# Side-chain replacements in an antibody against an HPt domain-containing protein

The target is an HPt domain-containing protein from Rhodobacterales.

Target sequence: MIDWTRIRELRDEIGQDDFQEIVDLFLFEVEDTIAELDAVSGNACLLEQKLHFLKGSALNLGFEALSRHCRAGERAAAKGNPEDVDFAQLKDIFMRSRAAFFREVKTQLAA

Starting Fv, with heavy chain (HC) and light chain (LC) each numbered sequentially: VH: QVQLVQSGAEVKKPGSSVKVSCKASGGSLKHSFFHWVRQAPGQGLEWIGRIAYPSLKANYNQKFKGRATITADKSTSTAYMELSSLRSEDTAVYYCARTSLDPLDHGTYWGQGTLVTVSS VL: QIQLTQSPSSLSASVGDRVTITCSASSSVSRVWWYQQKPGKAPKAWIYYTSNLESGVPSRFSGSGSGTDYTLTISSLQPEDFATYYCQQHSDGAWTFGGGTKVEIK

Predicted complex (target, then binder):
């Protein structure tokens, strides 16, 4: 569900002092974008753009499960099938990934 | 593609300051870091510091702490580096470089460089 | 502060030679980047994440290493490979560069 190697690399790039602030920014952007998906559900082009953004943000945070589902949704929207995108599933995957992240982050980054 | 265009060459007297600009265009600049690197004649690359585009927080090489100030203007997509109390050993080409936190955007883009000459 | 030591500082080789440049870190790093710089030009991104070639970089270039020891290799040196090569690392948000290796063609 979470690629902790990627998160350690992100910490090295950002630096210890800025790490938590940047992670919180990415989490807010993902949550905000997910909340907007219903509003663009009838527009395959806008939906594709938002799913592309979510895929990139999920990869950056190491949220592998979320990234895979965003990629599948992006492809469906690109083919003109925006109705095949399950927004409730994407939200559930994000919430579970976020919960796992906060549960494990101290242990995983202490090593 | 991201392009970085820097301000023109400068000739400065010892004790003065210089401010170099770096205007970014093309591509997304979200989640970017703008780094400043200098190269004295015949020498290697030396990191001065960086600014995080979203937060506008800057971090510096300890060697330049107190003399270097790195800022950015989001409305113009321009980063700045100001170096004060100039000495002859500050004569160098000053580069800006942009990186992204996005793992799919692994490129480092460099400006063309700005020659700053410090002489009496 | 992590120091990067490049070796050799300069070299001269013939077209077709295999060239190896080393980059040693004072303590373990996750990855290195490599840059090519030609006289009068800005550095150019060459290898990222230790071993990945940037777009347009010829396949005769390769990078490898881990921990404290990293290498850039040119399998068959060409005239256009005349340049200075720098390694670089990220640690705690800071950049450190190696001292550079100047490659000259005989």
């Amino acid at each position: 569900m979470i690629d902790w190697t990627r998160i350690r690399e992100l910490r090295d790039e950002i630096g210890q002092d800025d790490f938590q602030e940047i992670v919180d920014l990415f989490l807010f952007e993902v949550e905000d974008t997910i909340a907007e998906l219903d509003a663009v559900s009838g527009n395959a082009c806008l939906l594709e753009q938002k799913l592309h953004f979510l895929k990139g943000s999920a990869l950056n945070l190491g949220f592998e499960a979320l990234s895979r589902h965003c990629r599948a949704g992006e492809r469906a929207a690109a083919k003109g099938n925006p109705e095949d995108v399950d927004f409730a599933q994407l939200k559930d995957i994000f919430m579970r990934s976020r919960a796992a992240f906060f549960r494990e982050v101290k242990t995983q980054l202490a090593a | 593609q991201v392009q970085l265009v820097q301000s023109g060459a400068e000739v400065k007297k010892p004790g003065s300051s210089v401010k170099v600009s770096c205007k970014a265009s093309g591509g997304s600049l979200k989640h970017s870091f703008f780094h400043w690197v200098r190269q004295a004649p015949g020498q290697g690359l030396e990191w001065i510091g960086r600014i995080a585009y979203p937060s506008l927080k800057a971090n510096y090489n300890q060697k330049f702490k107190g003399r270097a100030t790195i800022t950015a203007d989001k409305s113009t997509s321009t980063a700045y580096m100001e170096l004060s109390s100039l000495r002859s050993e500050d004569t160098a080409v000053y580069y800006c470089a942009r990186t992204s936190l996005d793992p799919l955007d692994h490129g480092t883009y460099w400006g063309q460089g700005t020659l700053v000459t410090v002489s009496s | 502060q992590i120091q990067l030591t490049q070796s050799p500082s300069s070299l001269s080789a013939s077209v077709g030679d295999r060239v190896t440049i080393t980059c040693s870190a004072s303590s373990s790093v996750s990855r290195v980047w490599w840059y090519q710089q030609k006289p009068g030009k800005a550095p150019k991104a060459w290898i990222y994440y230790t071993s990945n070639l940037e777009s347009g970089v010829p396949s005769r270039f390769s990078g490898s290493g881990s921990g404290t020891d990293y290498t850039l290799t040119i399998s068959s040196l060409q005239p256009e490979d005349f340049a200075t090569y720098y390694c670089q690392q990220h640690s705690d948000g800071a950049w450190t560069f190696g001292g550079g290796t100047k490659v000259e063609i005989k």

All structures and effects on binding are computed rather than measured.

## 1. HC N59→I, HC L101→D and LC G93→E

Problem: Is this triple mutant predicted to bind more tightly than its parent, the starting design?

Solution: No, predicted binding is weaker, and the parent stays. In the parent, HC L101 rests against target E13, I14 and F26, HC N59 grazes target D18, and LC G93 shares a backbone hydrogen bond with target D12. The mutant cannot be placed reliably. Burying aspartate beside hydrophobic residues may be costly, but no replacement is tested alone.

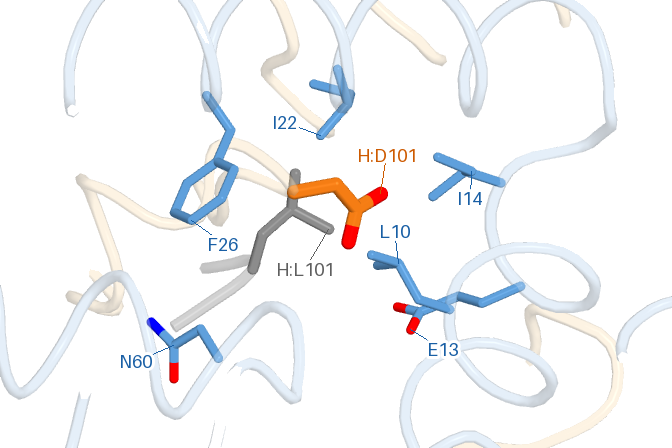
HC L101→D by target I14, F26 and N60, with the old side chain gray, the new one orange and target residues blue. Throughout, dashed lines are the polar contacts of just the one model drawn; the discussion ignores those that don't recur across predictions.

## 2. HC P54→I

Problem: If we make HC P54→I in CDR-H2, do we lose predicted affinity?

Solution: No, we gain a great deal, and this mutant becomes the parent. Proline makes no lasting contact, whereas isoleucine lies against target I22, L25 and F26. Covering this hydrophobic helix face probably explains the gain. HC D102 also acquires a hydrogen bond to target N60.

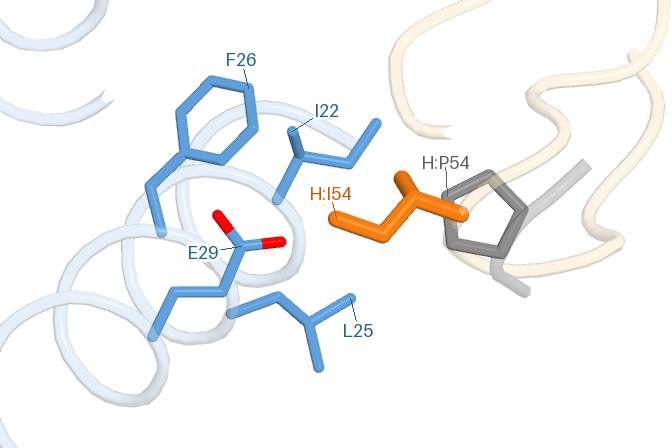
HC P54→I with target I22, L25, F26 and E29.

## 3. HC K57→V

Problem: Would you expect HC K57→V to destabilise the complex?

Solution: Yes, it is predicted to be far less stable, so lysine stays. This CDR-H2 residue forms salt bridges with target D18 and E21. The mutant's binding position is uncertain, but short, uncharged valine presumably cannot satisfy that acidic pair.

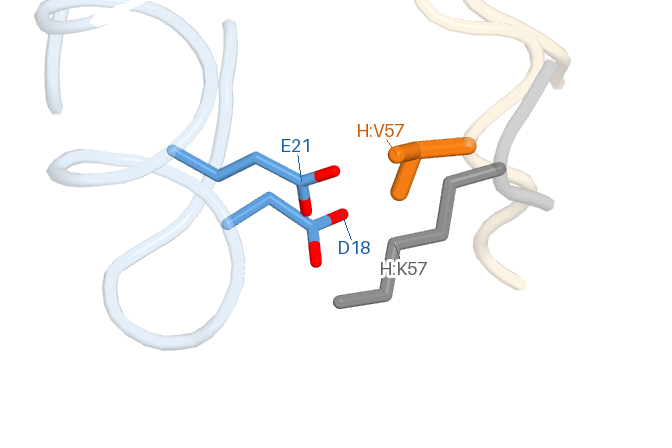
HC K57→V laid onto the parent's pose, with target D18 and E21.

## 4. HC D102→T

Problem: How does HC D102→T compare with the parent in predicted affinity?

Solution: It falls far short and is dropped. The CDR-H3 aspartate hydrogen-bonds to target N60. Threonine may lose that bond or alter the loop's shape, though without a dependable model of the mutant complex the cause remains open.

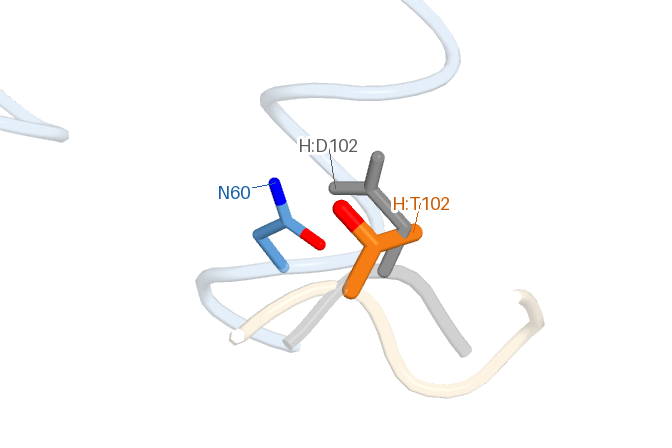
HC D102→T with target N60.

## 5. HC R50→F

Problem: Is the HC R50→F mutant predicted to bind more tightly than the parent?

Solution: No, modelled binding is much weaker, and arginine is kept. From CDR-H2 it forms a salt bridge with target D18 and a hydrogen bond to the backbone of target I14. Phenylalanine can supply neither, which may be why the antibody sits differently, with the ring against target E13.

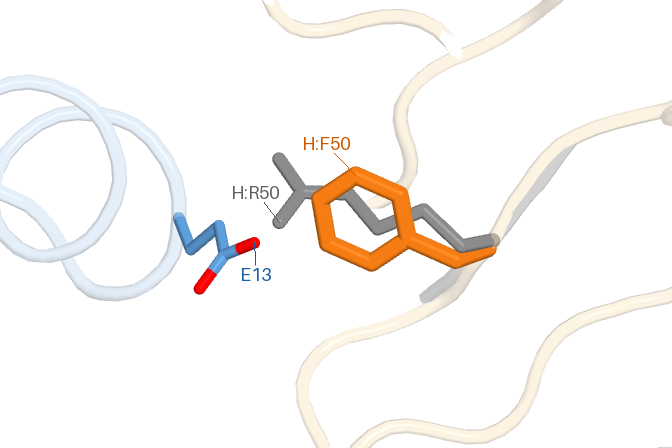
HC R50→F with target E13, the parent laid onto the new pose.

## 6. HC S55→I

Problem: Does making HC S55→I cost predicted affinity?

Solution: No, it raises it, and the mutant becomes the parent. This CDR-H2 serine only brushes target E21, I22 and L25, while isoleucine settles against target D18, E21 and I22. The larger side chain probably helps here by burying more of the helix surface.

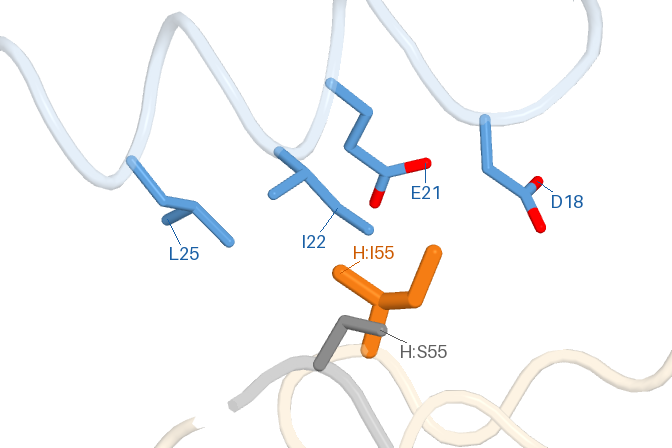
HC S55→I with target D18, E21, I22 and L25.

## 7. LC D92→L

Problem: Would you expect LC D92→L to make the complex less stable?

Solution: Yes, computed stability falls, so the parent stands. Both residues share a backbone hydrogen bond with target D12, but only aspartate also bonds to the backbone of target Q16. Losing this CDR-L3 link seems to outweigh a new hydrogen bond between LC H90 and target E13.

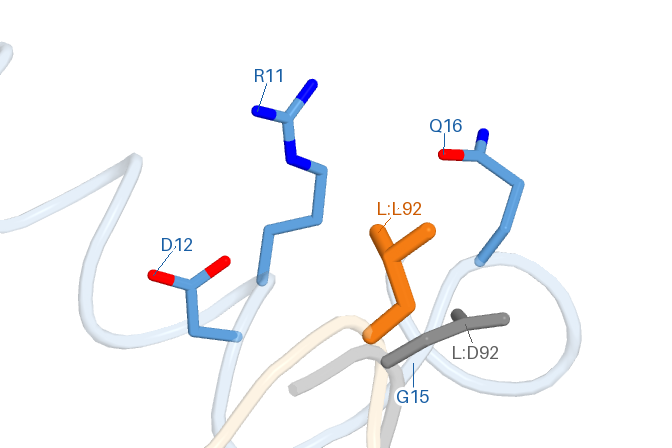
LC D92→L with target R11, D12, G15 and Q16.

## 8. LC H90→S

Problem: Where does LC H90→S stand against the parent in predicted affinity?

Solution: It matches the parent closely and is not adopted. The CDR-L3 histidine hydrogen-bonds to target E9 and leans on target D12 and E13, while serine bonds to the backbone of target D12. LC S30 gains a hydrogen bond to target D12, and LC R31 a salt bridge with target E13. However, LC R31 nears the like-charged target R6, and HC L101 leaves target E13. These changes appear to cancel.

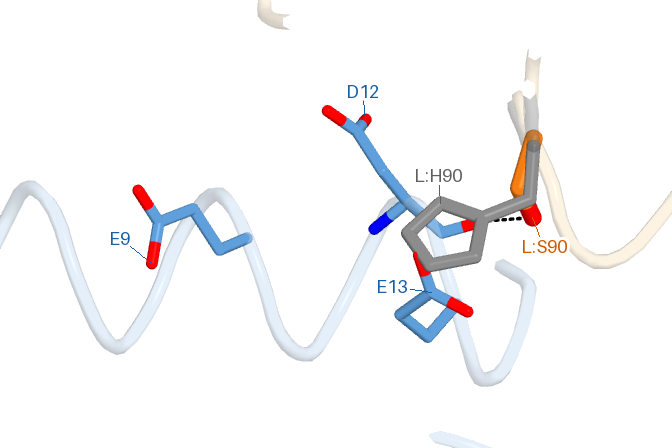
LC H90→S with target E9, D12 and E13.

## 9. LC D92→Y

Problem: Does LC D92→Y give tighter predicted binding than the parent?

Solution: No, it is weaker, and aspartate remains. Like leucine, tyrosine keeps the backbone bond to target D12 and loses the one to target Q16, while LC H90 gains a bond to target E13. The shared result suggests that the small carboxylate serves better here than bulk.

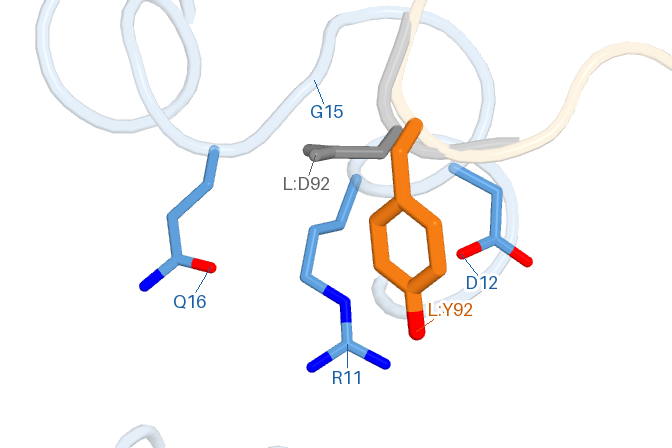
LC D92→Y with target R11, D12, G15 and Q16.

## 10. LC Y49→R

Problem: If we make LC Y49→R in CDR-L2, do we lose predicted affinity?

Solution: No, it holds about level, and the parent is retained. Tyrosine has no consistent partner in this parent, while arginine forms a salt bridge with target E9. The cost of stripping water from both charges may offset their attraction.

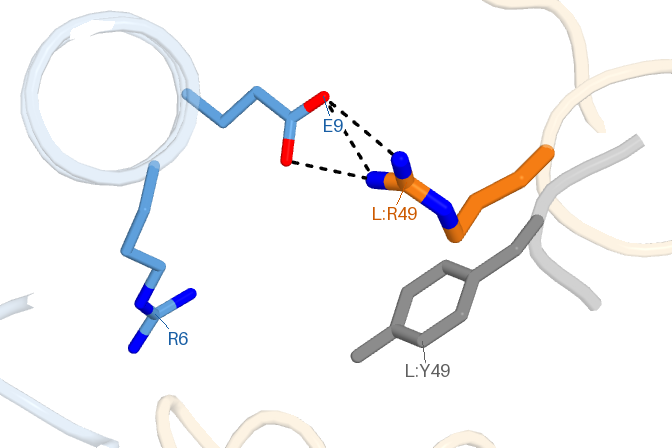
LC Y49→R with target R6 and E9.

## 11. HC I55→S, HC T99→F and LC H90→S

Problem: Would you expect these replacements together to destabilise the complex?

Solution: No, they are predicted to stabilise it, and all three pass into the new parent. HC S55 trades isoleucine's packing for a hydrogen bond to target D18. In CDR-H3, HC F99 presses against target E13, which threonine hardly reaches. LC S90 bonds to the backbone of target D12 and E13, replacing histidine's packing there and its bond to target E9.

Elsewhere, HC K30 and HC H31 gain contact with target L25, and HC F33 with target D18. HC K57 loses its salt bridge to target E21, and HC L101 and HC P103 withdraw from target E13 and N60, respectively. Alone, LC H90→S is neutral and HC S55 trails isoleucine, but HC T99→F is never isolated, so the credit belongs to the combination.

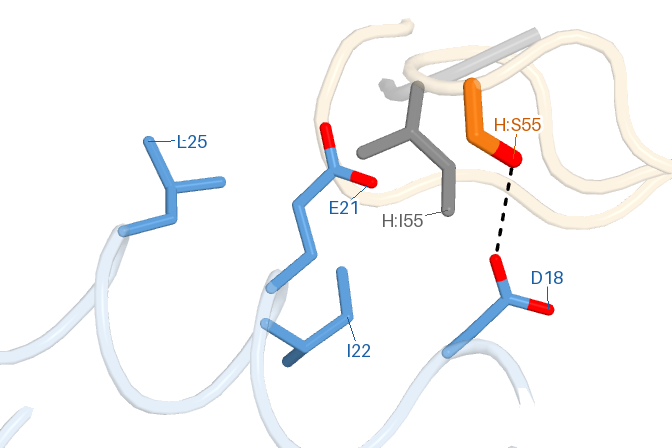
HC I55→S with target D18, E21, I22 and L25.

## 12. HC I54→L

Problem: How does the predicted affinity of HC I54→L compare with the parent's?

Solution: The two are about equal, so isoleucine stays. In this parent it only skims target E21, I22 and L25. Leucine fits more closely against target E21, while HC L101 loses its packing against target N60. Similar size and hydrophobicity probably make the exchange tolerable.

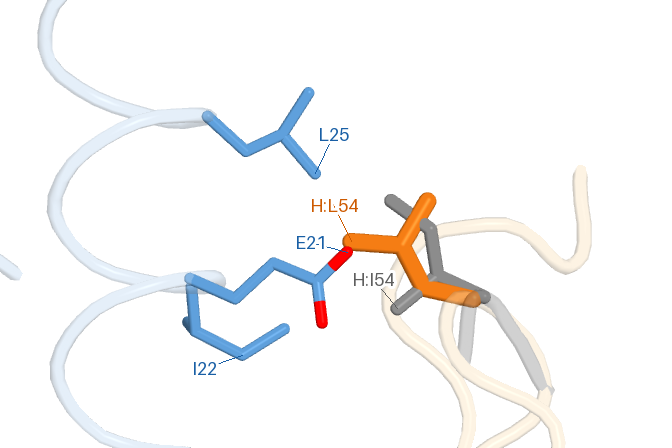
HC I54→L with target E21, I22 and L25.

## 13. HC H31→N

Problem: Is the HC H31→N mutant expected to bind more tightly than the parent?

Solution: No, predicted binding weakens, and histidine is kept. Its ring in CDR-H1 covers target L25 and F26 and hydrogen-bonds to target E29. Asparagine makes only glancing contact with target I22, L25 and F26, and HC L101 loses its packing against target N60. The smaller amide apparently cannot match the ring's reach.

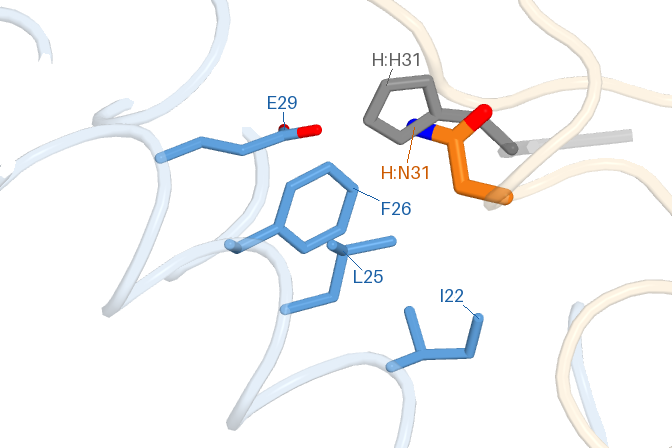
HC H31→N with target I22, L25, F26 and E29.

## 14. LC R31→Q

Problem: Do we give up predicted affinity with LC R31→Q?

Solution: No, it is essentially unchanged, and the parent stays. The CDR-L1 arginine forms a salt bridge with target E9 but sits near the positive target R6. Glutamine still lies against target E9 and hydrogen-bonds to it, so relief from repulsion may balance the lost bridge.

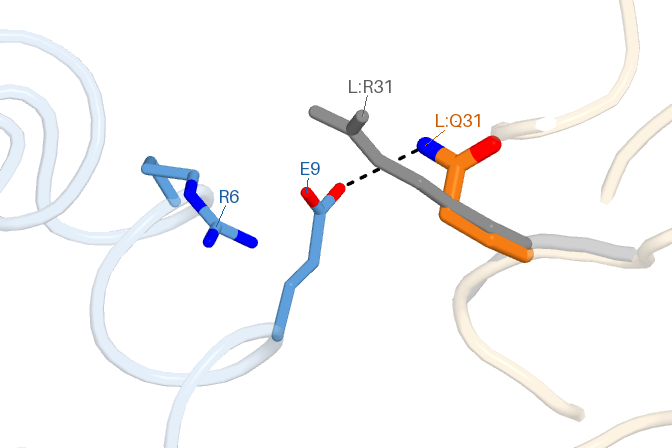
LC R31→Q with target R6 and E9.

## 15. HC F33→K

Problem: Would you expect HC F33→K to destabilise the complex?

Solution: Yes, computed stability drops sharply, and the mutant is discarded. The CDR-H1 phenylalanine nestles against target I14, D18 and I22. Lysine still touches target I14, bonds to its backbone and forms a salt bridge with target D18, but these polar gains seem unable to replace the ring's hydrophobic surface. HC L101 also loses packing against target L10 and N60, and LC S30 its bond to target D12.

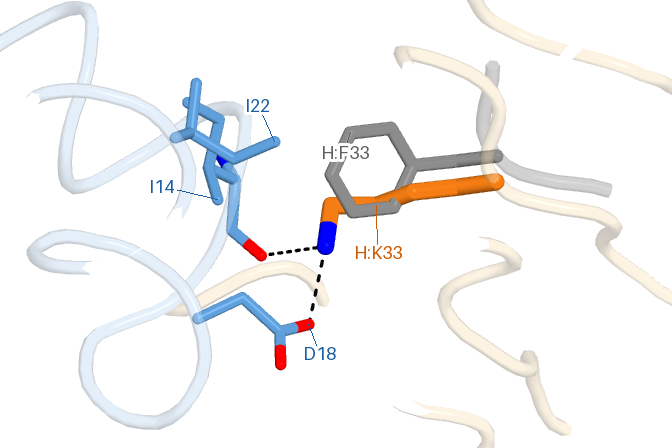
HC F33→K with target I14, D18 and I22.

## What the target wants from a binder

The best design is mutant 11, predicted to bind far better than the start. It carries HC P54→I, HC T99→F and LC H90→S, with HC S55 restored.

Final sequence: VH: QVQLVQSGAEVKKPGSSVKVSCKASGGSLKHSFFHWVRQAPGQGLEWIGRIAYISLKANYNQKFKGRATITADKSTSTAYMELSSLRSEDTAVYYCARFSLDPLDHGTYWGQGTLVTVSS VL: QIQLTQSPSSLSASVGDRVTITCSASSSVSRVWWYQQKPGKAPKAWIYYTSNLESGVPSRFSGSGSGTDYTLTISSLQPEDFATYYCQQSSDGAWTFGGGTKVEIK

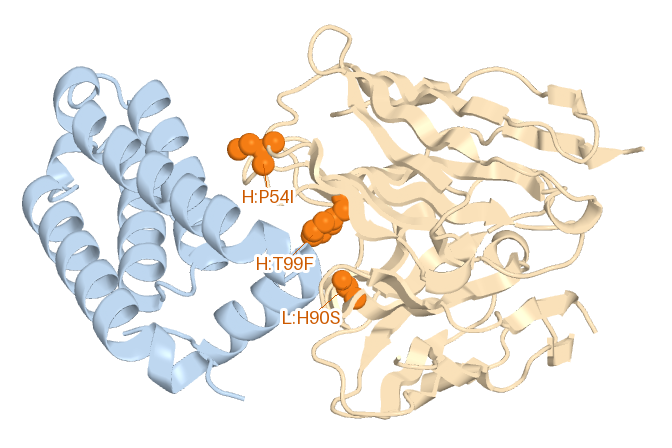
The final complex, with the target pale blue, the binder pale orange and side chains that differ from the start as orange spheres.

The predictions favor hydrophobic cover for target L10, I14, I22, L25 and F26. It comes from an aromatic HC F33, an aliphatic HC L101 and the ring of HC H31, with isoleucine or leucine preferred at HC position 54. HC F99 and LC S90, both meeting target E13, are favored in combination with HC S55.

Around this core, they favor positive HC R50 and HC K57 near the target's acidic stretch from D17 to E21, and aspartates at HC position 102 and LC position 92. The tested replacements at LC positions 31 and 49 matter little. The predictions argue against hydrophobic replacements for HC R50, HC K57 or LC D92, and against giving up the ring of HC F33 for a charge, even one that adds a salt bridge.